Designing a minibinder against a DjlA N-terminal domain protein

A phenylalanine stands out on one helix of our target, the co-chaperone DjlA N-terminal domain-containing protein from Rhodobacterales. Two helices of a 75-residue minibinder gather around it. Every structure and binding effect here is computed, and nothing has been measured.

The target sequence: MIDALRSLFRPDAAPRSEVSADVAVAALLVDAARADDQYKPEERRAVVALLEHMFGLEHPEAELLCEKGEAAQAAAADIVRFTRVVKFAMEEDERIRLMEALWEIVLIDRDRDPEEDALLRRLAPLLAVSDHDSALGRQRVLARLAAG

The starting binder: SARAWKWRVVRRPFRYYEPLLREFLAENARSEEERRELKEVFLEEFLPLIRRLINGVGEDELEEYARFVRRQLGI

Modelled complex:
Amino acid sequence: MIDALRSLFRPDAAPRSEVSADVAVAALLVDAARADDQYKPEERRAVVALLEHMFGLEHPEAELLCEKGEAAQAAAADIVRFTRVVKFAMEEDERIRLMEALWEIVLIDRDRDPEEDALLRRLAPLLAVSDHDSALGRQRVLARLAAG
Amino acid sequence: SARAWKWRVVRRPFRYYEPLLREFLAENARSEEERRELKEVFLEEFLPLIRRLINGVGEDELEEYARFVRRQLGI
């Protein structure tokens, strides 16, 4: 009886990720920043700033979270372990905001690479974010860049 | 806010498991005493999951989340 109840928490029903939801978000942002095999200081500063904002962290805490995200991203075979945690643990509006943050990271680098666009288009369904909501997030980022 | 995202991380997995727990209790629990016992076991499994999903969660925060779950389950 009790063992049967505990089986509801098996991996095929829910993720048994070794990373927390905030580390998974950090790893995804770092993955986007590394999409063209470069990880520029400007992109890293943007990841830290996004983590400060998204999680209400002071700079040292966000820096530590970014470091954990960097380590998790580097150790992972692919991003599915991170998107599974986010999809399981976070609400739709939070996933849409994450998608927008991913676009912000990619759009910082004006030297655009088709592989960065392809990565972000693949990420949207893995985060259970519609193509429409992803495109709207991208447009919001572009609008902010134009206004600034 | 810093606390708002953590509550969302608690509530979403709870919404995933609640119907599964409800179905399990309907199929397997034979008394109100047994239903309460199984709900306590559920809580014992749920809190470690939340601890994994929230980096560096404090014991006071976990107690707060445990009170939420107990309220939702009537235990």
């Amino acid at each position: 009886m009790i063992d049967a109840l505990r089986s509801l928490f098996r991996p095929d029903a829910a993720p048994r990720s070794e990373v927390s939801a905030d580390v998974a978000v950090a790893a995804l942002l770092v993955d986007a920043a590394r999409a063209d095999d470069q990880y520029k200081p400007e992109e890293r500063r943007a990841v830290v700033a996004l983590l400060e904002h998204m999680f209400g962290l002071e700079h040292p805490e966000a820096e530590l979270l970014c470091e954990k995200g960097e380590a998790a991203q580097a150790a992972a075979a692919d991003i599915v372990r991170f998107t599974r945690v986010v999809k399981f643990a976070m609400e739709e509006d939070e996933r849409i905001r994450l998608m927008e943050a991913l676009w912000e990271i990619v759009l910082i680098d004006r030297d655009r690479d088709p592989e960065e666009d392809a990565l972000l288009r693949r990420l949207a369904p893995l985060l259970a974010v519609s193509d429409h909501d992803s495109a709207l997030g991208r447009q919001r980022v572009l609008a902010r860049l134009a206004a600034g | 806010s810093a606390r708002a995202w953590k509550w969302r991380v608690v509530r979403r997995p709870f919404r995933y498991y609640e119907p599964l727990l409800r179905e399990f209790l309907a199929e397997n629990a034979r008394s109100e005493e047994e239903r309460r016992e199984l709900k306590e076991v559920f809580l014992e499994e749920f809190l470690p999951l939340i601890r994994r999903l929230i980096n560096g969660v404090g014991e006071d925060e976990l107690e707060e989340y445990a009170r939420f779950v107990r309220r939702q389950l009537g235990i």

All substitutions are in the binder. Each mutant is built on, and compared with, the best design so far, which we call the parent sequence.

Here is a claim: the R8Q, V9L, L53M mutant is predicted to bind better than the parent sequence. Arg8 forms a salt bridge with target Glu94, Val9 rests on target Ala89, and Leu53 touches target Phe88 and Ala89 while hydrogen bonding to Ala21, backbone to backbone. Do you agree? Disagree; it is predicted to bind worse, with no dependable binding mode. Glutamine gives up the charge pairing, and the longer side chains may crowd Ala89.

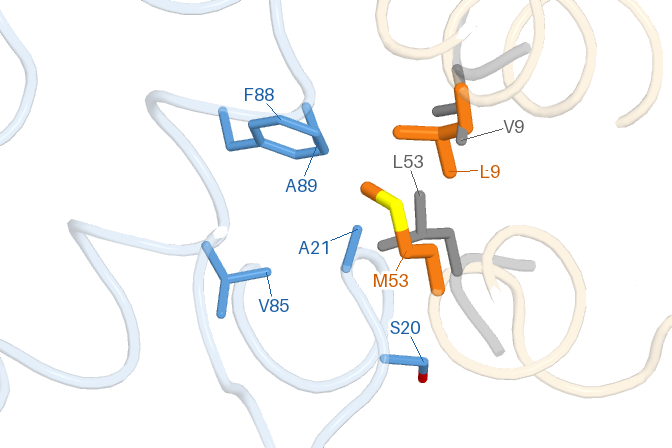
L53M and V9L near target Ala21, Phe88 and Ala89, with old side chains gray, new ones orange and target residues blue. Each close-up shows one of several predicted models, with close polar atoms joined by dashes; the description keeps to bonds found in a majority of the models.

Does L20M with F24R gain predicted affinity? Leu20 touches target Leu8, and Phe24 covers target Met1, Ala4 and Leu5. No, predicted affinity is essentially unchanged, and the parent stays. Met20 still reaches Leu8, while Arg24 lies against Ala4 and Leu8 and hydrogen bonds to the Ala4 backbone. Arginine's hydrocarbon stem probably replaces part of the ring's surface.

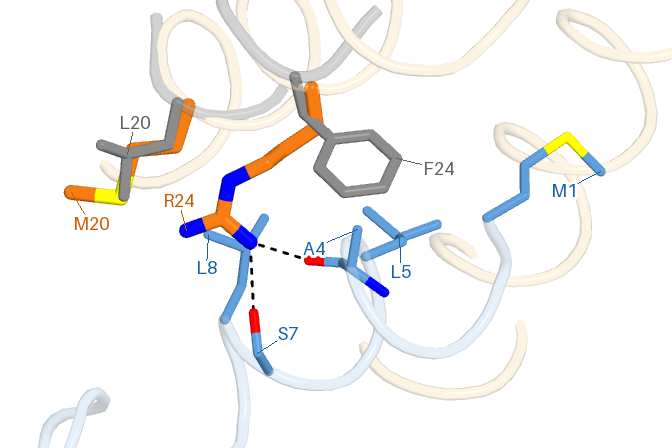
F24R and L20M beside target Met1, Ala4, Leu5 and Leu8.

If Y17F, R52F and L53N go in, is the modelled complex more or less stable? Tyr17 contacts target Leu8, Phe9, Ala14 and Phe88; Arg52 grazes target Ser17, Val19 and Ser20; Leu53 sits against target Phe88 and Ala89. Less stable, by prediction, and its placement is uncertain. Polar asparagine seems ill suited to Leu53's greasy surroundings, though either new phenylalanine could contribute.

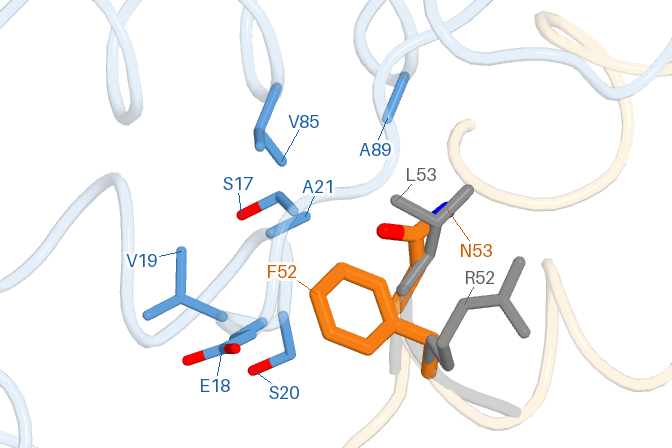
L53N and R52F overlaid on the parent's pose, near target Val19, Ser20, Ala21 and Ala89.

Could R12I and F42L boost computed binding? Arg12 hydrogen bonds to the backbone of target Lys87, Phe88 and Met90, and Phe42 leans on target Phe9. No, predicted binding falls sharply, leaving no trustworthy pose. Isoleucine's side chain cannot donate hydrogen bonds, and leucine removes an aromatic partner for Phe9. Either loss could matter.

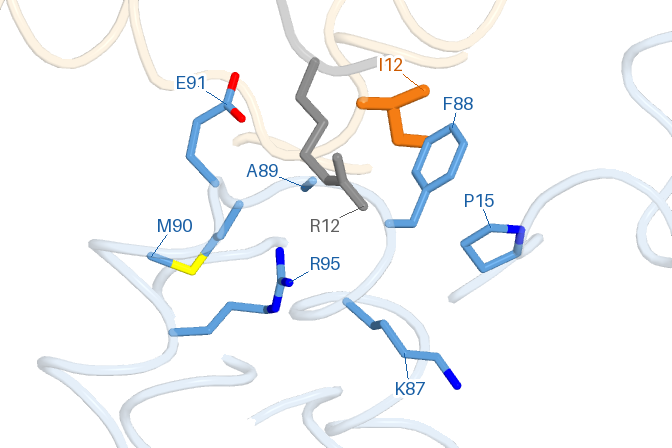
R12I overlaid on the parent's pose, beside target Lys87, Phe88 and Met90.

Would you regret ordering F24I, L38A and E44N together? Phe24 and Leu38 both touch target Met1 and Leu5, and Glu44 pairs with target Arg6. Not really; modelled binding stays level, so we keep the parent. Ile24 contacts Ala4, Leu5 and Leu8, Ala38 retains only Met1, and Asn44 finds no lasting partner. This end of the interface appears forgiving, perhaps because binder Glu45 also pairs with Arg6.

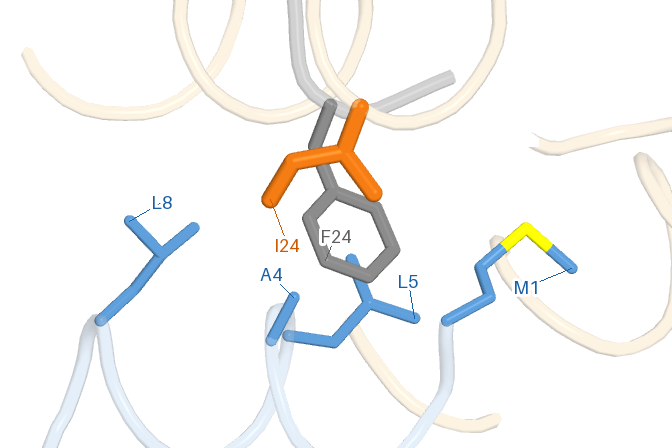
F24I among target Met1, Ala4, Leu5 and Leu8.

Suppose someone claims that V9H with L53R beats the parent sequence in predicted binding. Val9 and Leu53 both lie against target Ala89. Agree or disagree? Disagree; it is predicted to bind worse, and its position on the target is unresolved. Both replacements are larger and more polar, which plausibly suits the small, nonpolar alanine poorly.

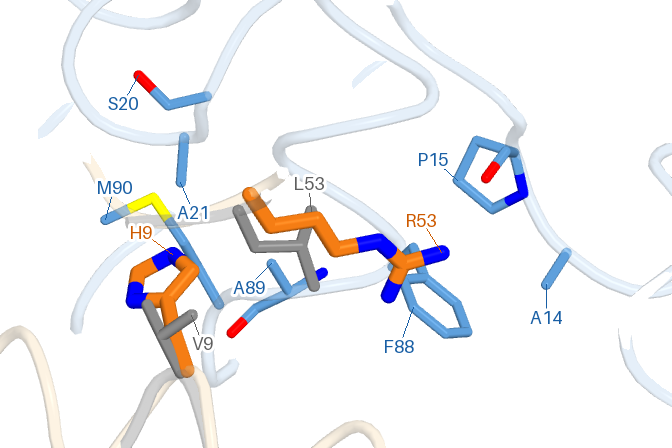
L53R and V9H overlaid on the parent's pose, near target Ala21, Phe88 and Ala89.

Is R12H with L38A a gain in expected affinity? Arg12 makes its hydrogen bonds to the target backbone around Phe88, and Leu38 touches target Met1 and Leu5. No, computed affinity holds about steady, and the parent remains. His12 keeps the bond to the Met90 backbone and contacts Ala89, Met90 and Glu91, while Ala38 only brushes its neighbours. Position 12 may therefore need a hydrogen bond donor more than arginine itself.

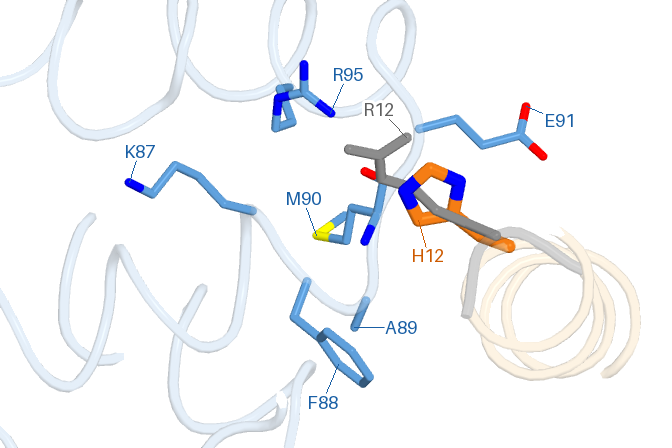
R12H beside target Ala89, Met90 and Glu91.

What do R12M and L20Y do to the stability of the modelled complex? Arg12 bonds to the target backbone at Lys87, Phe88 and Met90, and Leu20 meets target Leu8. The predicted complex is far less stable, with no clear docking arrangement. Methionine is long but lacks the donor that arginine and histidine share, which fits our inference. The bulky tyrosine could also be responsible.

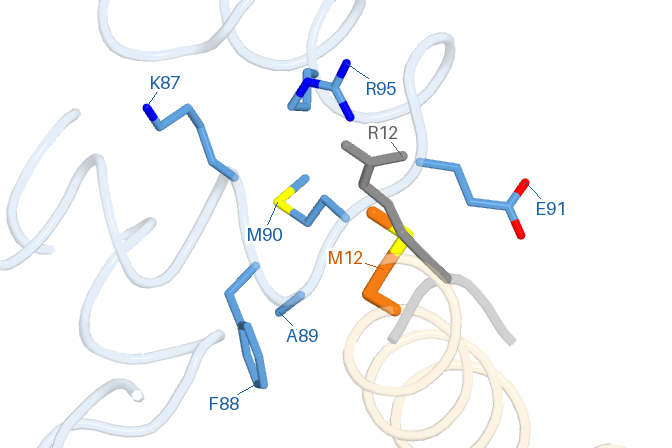
R12M near target Lys87, Phe88 and Met90.

Might R8V, N28E and E45Y strengthen predicted binding? Arg8 pairs with target Glu94, Asn28 touches target Met1, and Glu45 pairs with target Arg6 while resting on Phe9. No, binding is expected to weaken greatly, and the model cannot place the binder reliably. Removing the binder's half of two salt bridges at once is a likely reason.

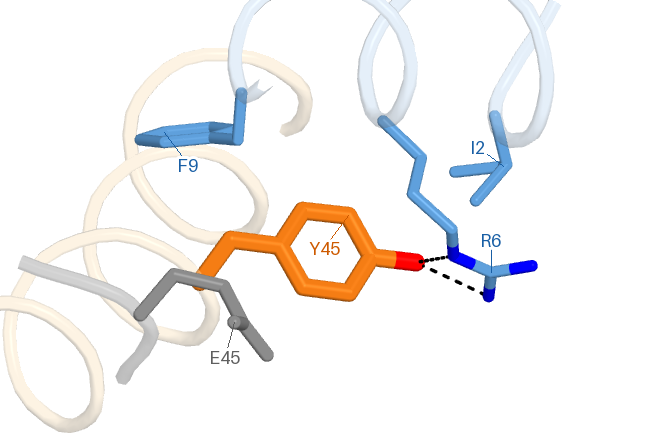
E45Y beside target Ile2, Arg6 and Phe9.

Is P13Q, I54L, N55D an order you would regret? Pro13 sits on target Phe88, Ile54 skims target Ser20, and Asn55 touches target Val23 and hydrogen bonds to Lys68 and, through its backbone, Asp22. No, predicted binding improves, and this mutant becomes the parent sequence.

Gln13 keeps the Phe88 contact and adds a hydrogen bond to that residue's backbone, which proline cannot donate. Asp55 forms a salt bridge with Lys68, despite the like charge of nearby Asp22, and Leu54 remains peripheral. Elsewhere, binder Arg8 gains a salt bridge to target Asp93 and binder Ala2 a backbone hydrogen bond to target Phe55, while binder Val9 and Tyr16 loosen their contacts. The new polar links probably help, but we cannot separate the three substitutions.

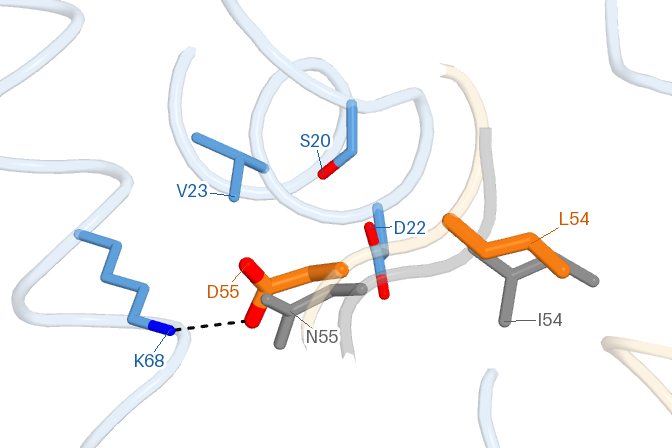
N55D and I54L near target Ser20, Asp22, Val23 and Lys68.

The next claim is that W5L, L20F and D55L improve on this new parent's computed binding. Trp5 lies across target Ala21, Asp22 and Phe55, Leu20 now scarcely reaches target Leu8, and Asp55 pairs with target Lys68. Do you agree? The prediction says no: binding is far worse, and no convincing pose emerges. Leucine can replace neither tryptophan's broad face nor aspartate's charge, so both losses are suspects.

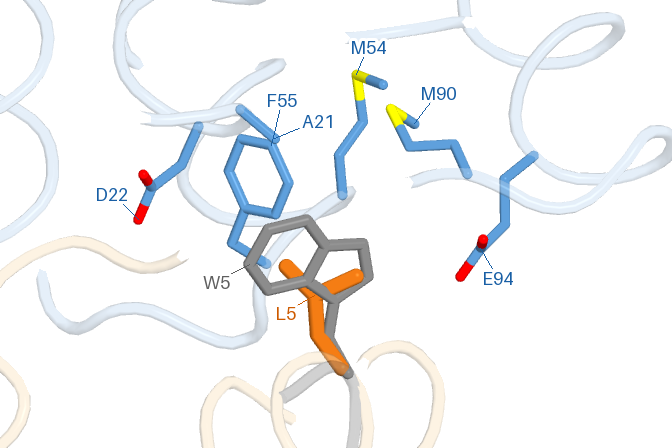
W5L overlaid on the parent's pose, near target Ala21, Asp22 and Phe55.

Do F24L, L49F and R52N raise modelled affinity? Phe24 covers target Met1, Ala4 and Leu5, Leu49 fits between target Phe9 and Phe88, and Arg52 brushes target Val19 and Ser20. No, predicted affinity drops steeply, and the binding geometry is undetermined. Since position 24 has accepted arginine and isoleucine, the likelier culprit is a new ring at 49 crowding the two target rings.

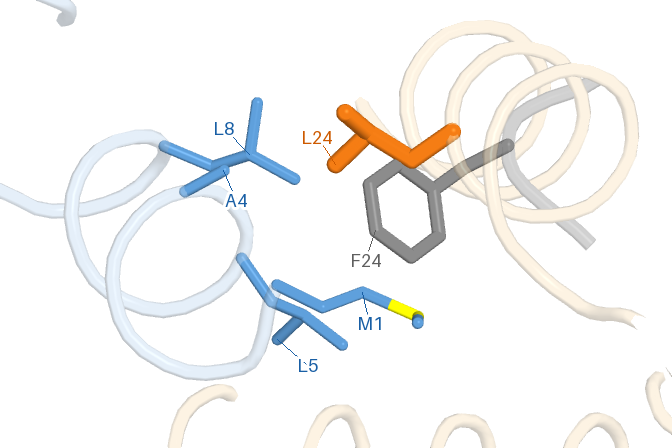
F24L beside target Met1, Ala4, Leu5 and Leu8.

Would R8K, V9W and L20A make the predicted complex more stable or less? Arg8 bridges target Asp93 and Glu94, while Val9 lightly touches target Ala89 and Leu20 lightly touches target Leu8. Much less stable, according to the model, which settles on no credible arrangement. Lysine keeps the charge but may span two acids less well, and tryptophan may be too large beside Ala89.

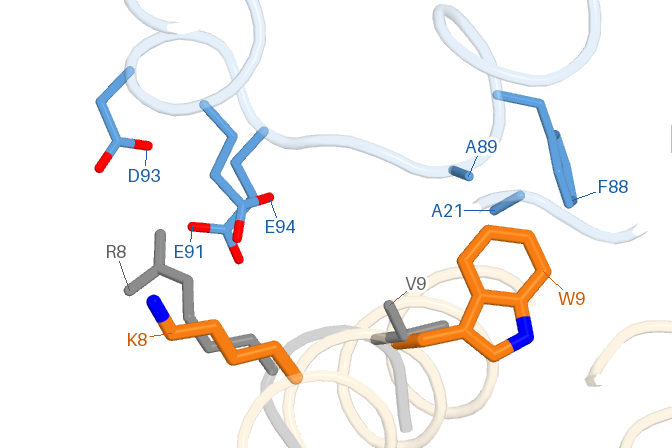
R8K and V9W near target Ala89, Glu91, Asp93 and Glu94.

Could A2E, W5E and E44D tighten the modelled interaction? Ala2 makes backbone hydrogen bonds with target Phe55 and Gly56, Trp5 lies on target Ala21, Asp22 and Phe55, and Glu44 now only grazes target Arg6. No, predicted binding is far weaker, without a reliable pose. The tryptophan surface is gone, and two new acids near Asp22 would probably be repelled.

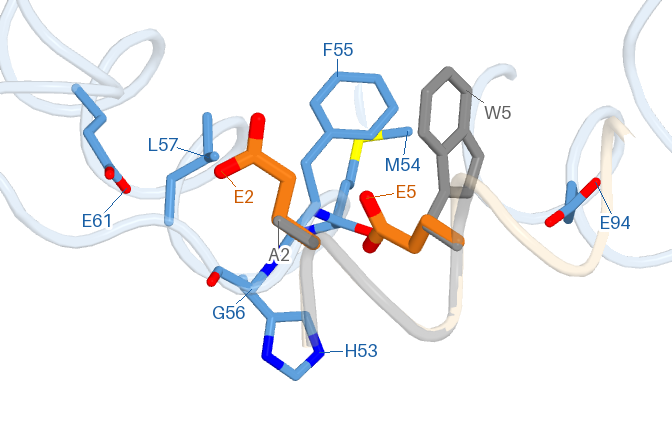
W5E and A2E overlaid on the parent's pose, near target Phe55, Gly56 and Leu57.

Would you be sorry to have ordered Q13N with D55L? Gln13 hydrogen bonds to the target Phe88 backbone, and Asp55 pairs with target Lys68. Probably; computed binding gets much worse, and the docking is uncertain. Asparagine may be too short to make glutamine's bond, and leucine cannot pair with lysine. This undoes two features of the earlier gain without telling us which matters more.

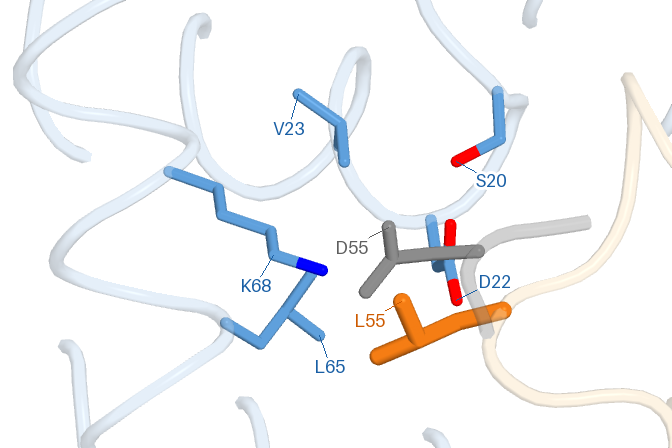
D55L near target Asp22, Val23 and Lys68.

Consider the claim that R12I, Y17W and N28Y are predicted to make a better binder. Arg12 holds the target backbone around Phe88 and now also pairs with Glu91, Tyr17 touches target Phe9 and Phe88, and Asn28 meets target Met1. Agree or disagree? Disagree; predicted binding is far worse, with no well-defined complex. Again a large loss accompanies a nondonor at 12, although the two enlarged side chains may also fit badly.

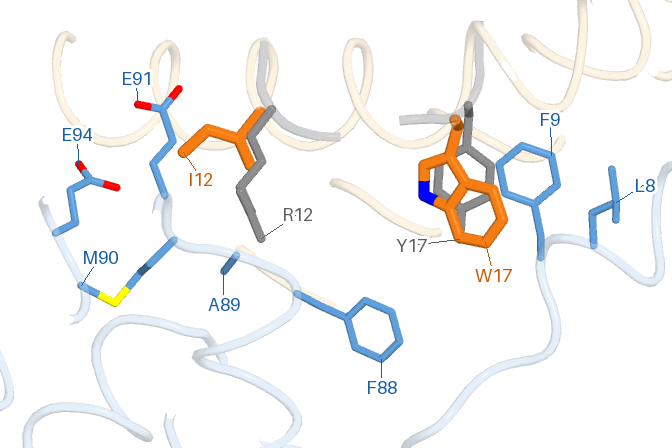
R12I and Y17W near target Phe9, Phe88, Met90 and Glu91.

Are F42I, F46R and R52Q a route to higher computed affinity? Phe42 and Phe46 both press on target Phe9, and Arg52 is at the fringe, by target Val19 and Ser20. No, modelled affinity falls greatly, and the binder has no assured position. Losing both rings and placing a charge beside Phe9 probably spoils its hydrophobic shelter, and may disturb the binder's own fold.

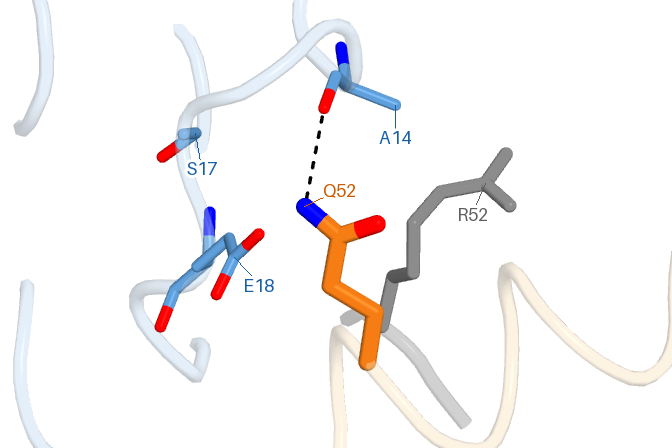
R52Q near target Ala14, Ser17 and Glu18.

With R8H and Y16L, does the modelled complex gain or lose stability? Arg8 pairs with target Asp93 and Glu94, and Tyr16 makes only glancing contact with target Ala13. It is predicted to lose a great deal, and no pose is trustworthy. Histidine is shorter and mostly uncharged, so it likely serves those acids poorly, though Y16L cannot be excused on this evidence.

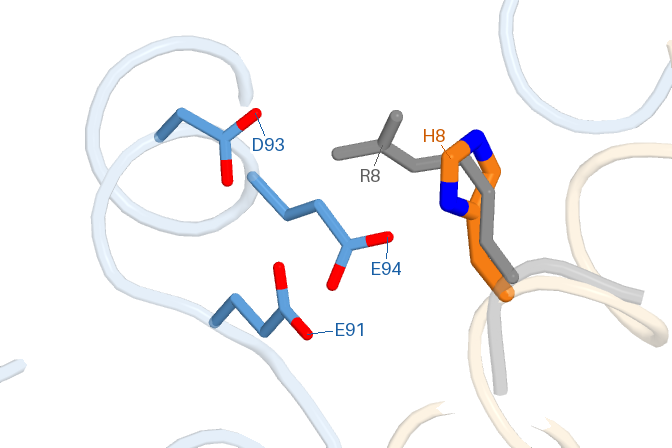
R8H beside target Glu91, Asp93 and Glu94.

Could A2Y and P48K boost expected binding? Ala2 bonds through its backbone to target Phe55 and Gly56, and Pro48 has no persistent target contact. Yes, predicted binding improves greatly, and both substitutions are carried forward.

Tyr2 keeps the backbone bond to Phe55, lies against Asp22, Phe55 and Leu57, and hydrogen bonds to Asp22. Binder Trp5 also gains contact with target Met90, and binder Arg8 with target Glu91. Tyrosine seems well matched here, offering a ring to the hydrophobic residues and a hydroxyl to the acid. Lys48 still makes no lasting contact, but replacing a proline may steady the second helix, so the credit could be shared.

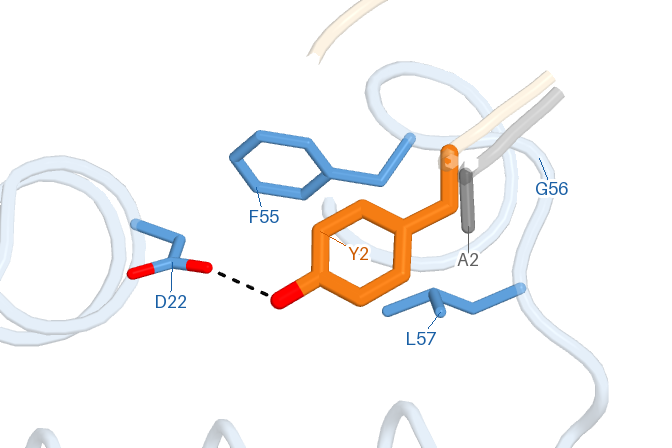
A2Y beside target Asp22, Phe55, Gly56 and Leu57.

That mutant is the best design overall. It carries A2Y, P13Q, P48K, I54L and N55D, has a confidently modelled interface, and is predicted to bind far better than the start.

Its sequence: SYRAWKWRVVRRQFRYYEPLLREFLAENARSEEERRELKEVFLEEFLKLIRRLLDGVGEDELEEYARFVRRQLGI

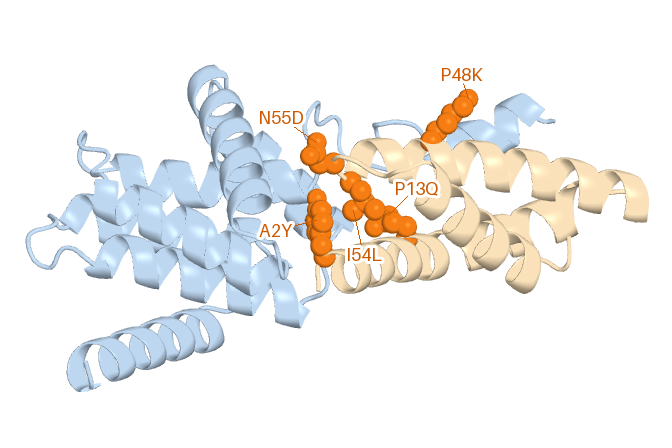
The final complex, with the target pale blue, the binder pale orange and side chains that differ from the start as orange spheres.

What does this target want from a binder? Most substitutions came in groups, so these preferences are inferences. The predictions favor hydrophobic cover for target Phe9 and Phe88, supplied by binder Tyr17, Phe42, Phe46, Leu49 and Leu53, with a small Val9 beside target Ala89. They favor hydrogen bond donors facing the target backbone around Phe88: arginine at 12, where histidine is tolerated, and glutamine at 13. Near target Asp22 and Phe55, they favor the aromatic pair Tyr2 and Trp5.

The favored charges are complementary: binder Arg8 for target Asp93 and Glu94, binder Glu45 for target Arg6, and binder Asp55 for target Lys68. Binder positions 24, 38 and 44 allow some freedom. The predictions discourage purely hydrophobic side chains at 12 or 55, acids at 2 and 5, extra bulk at 9 or 49, polar residues at 46 or 53, and replacing Arg8.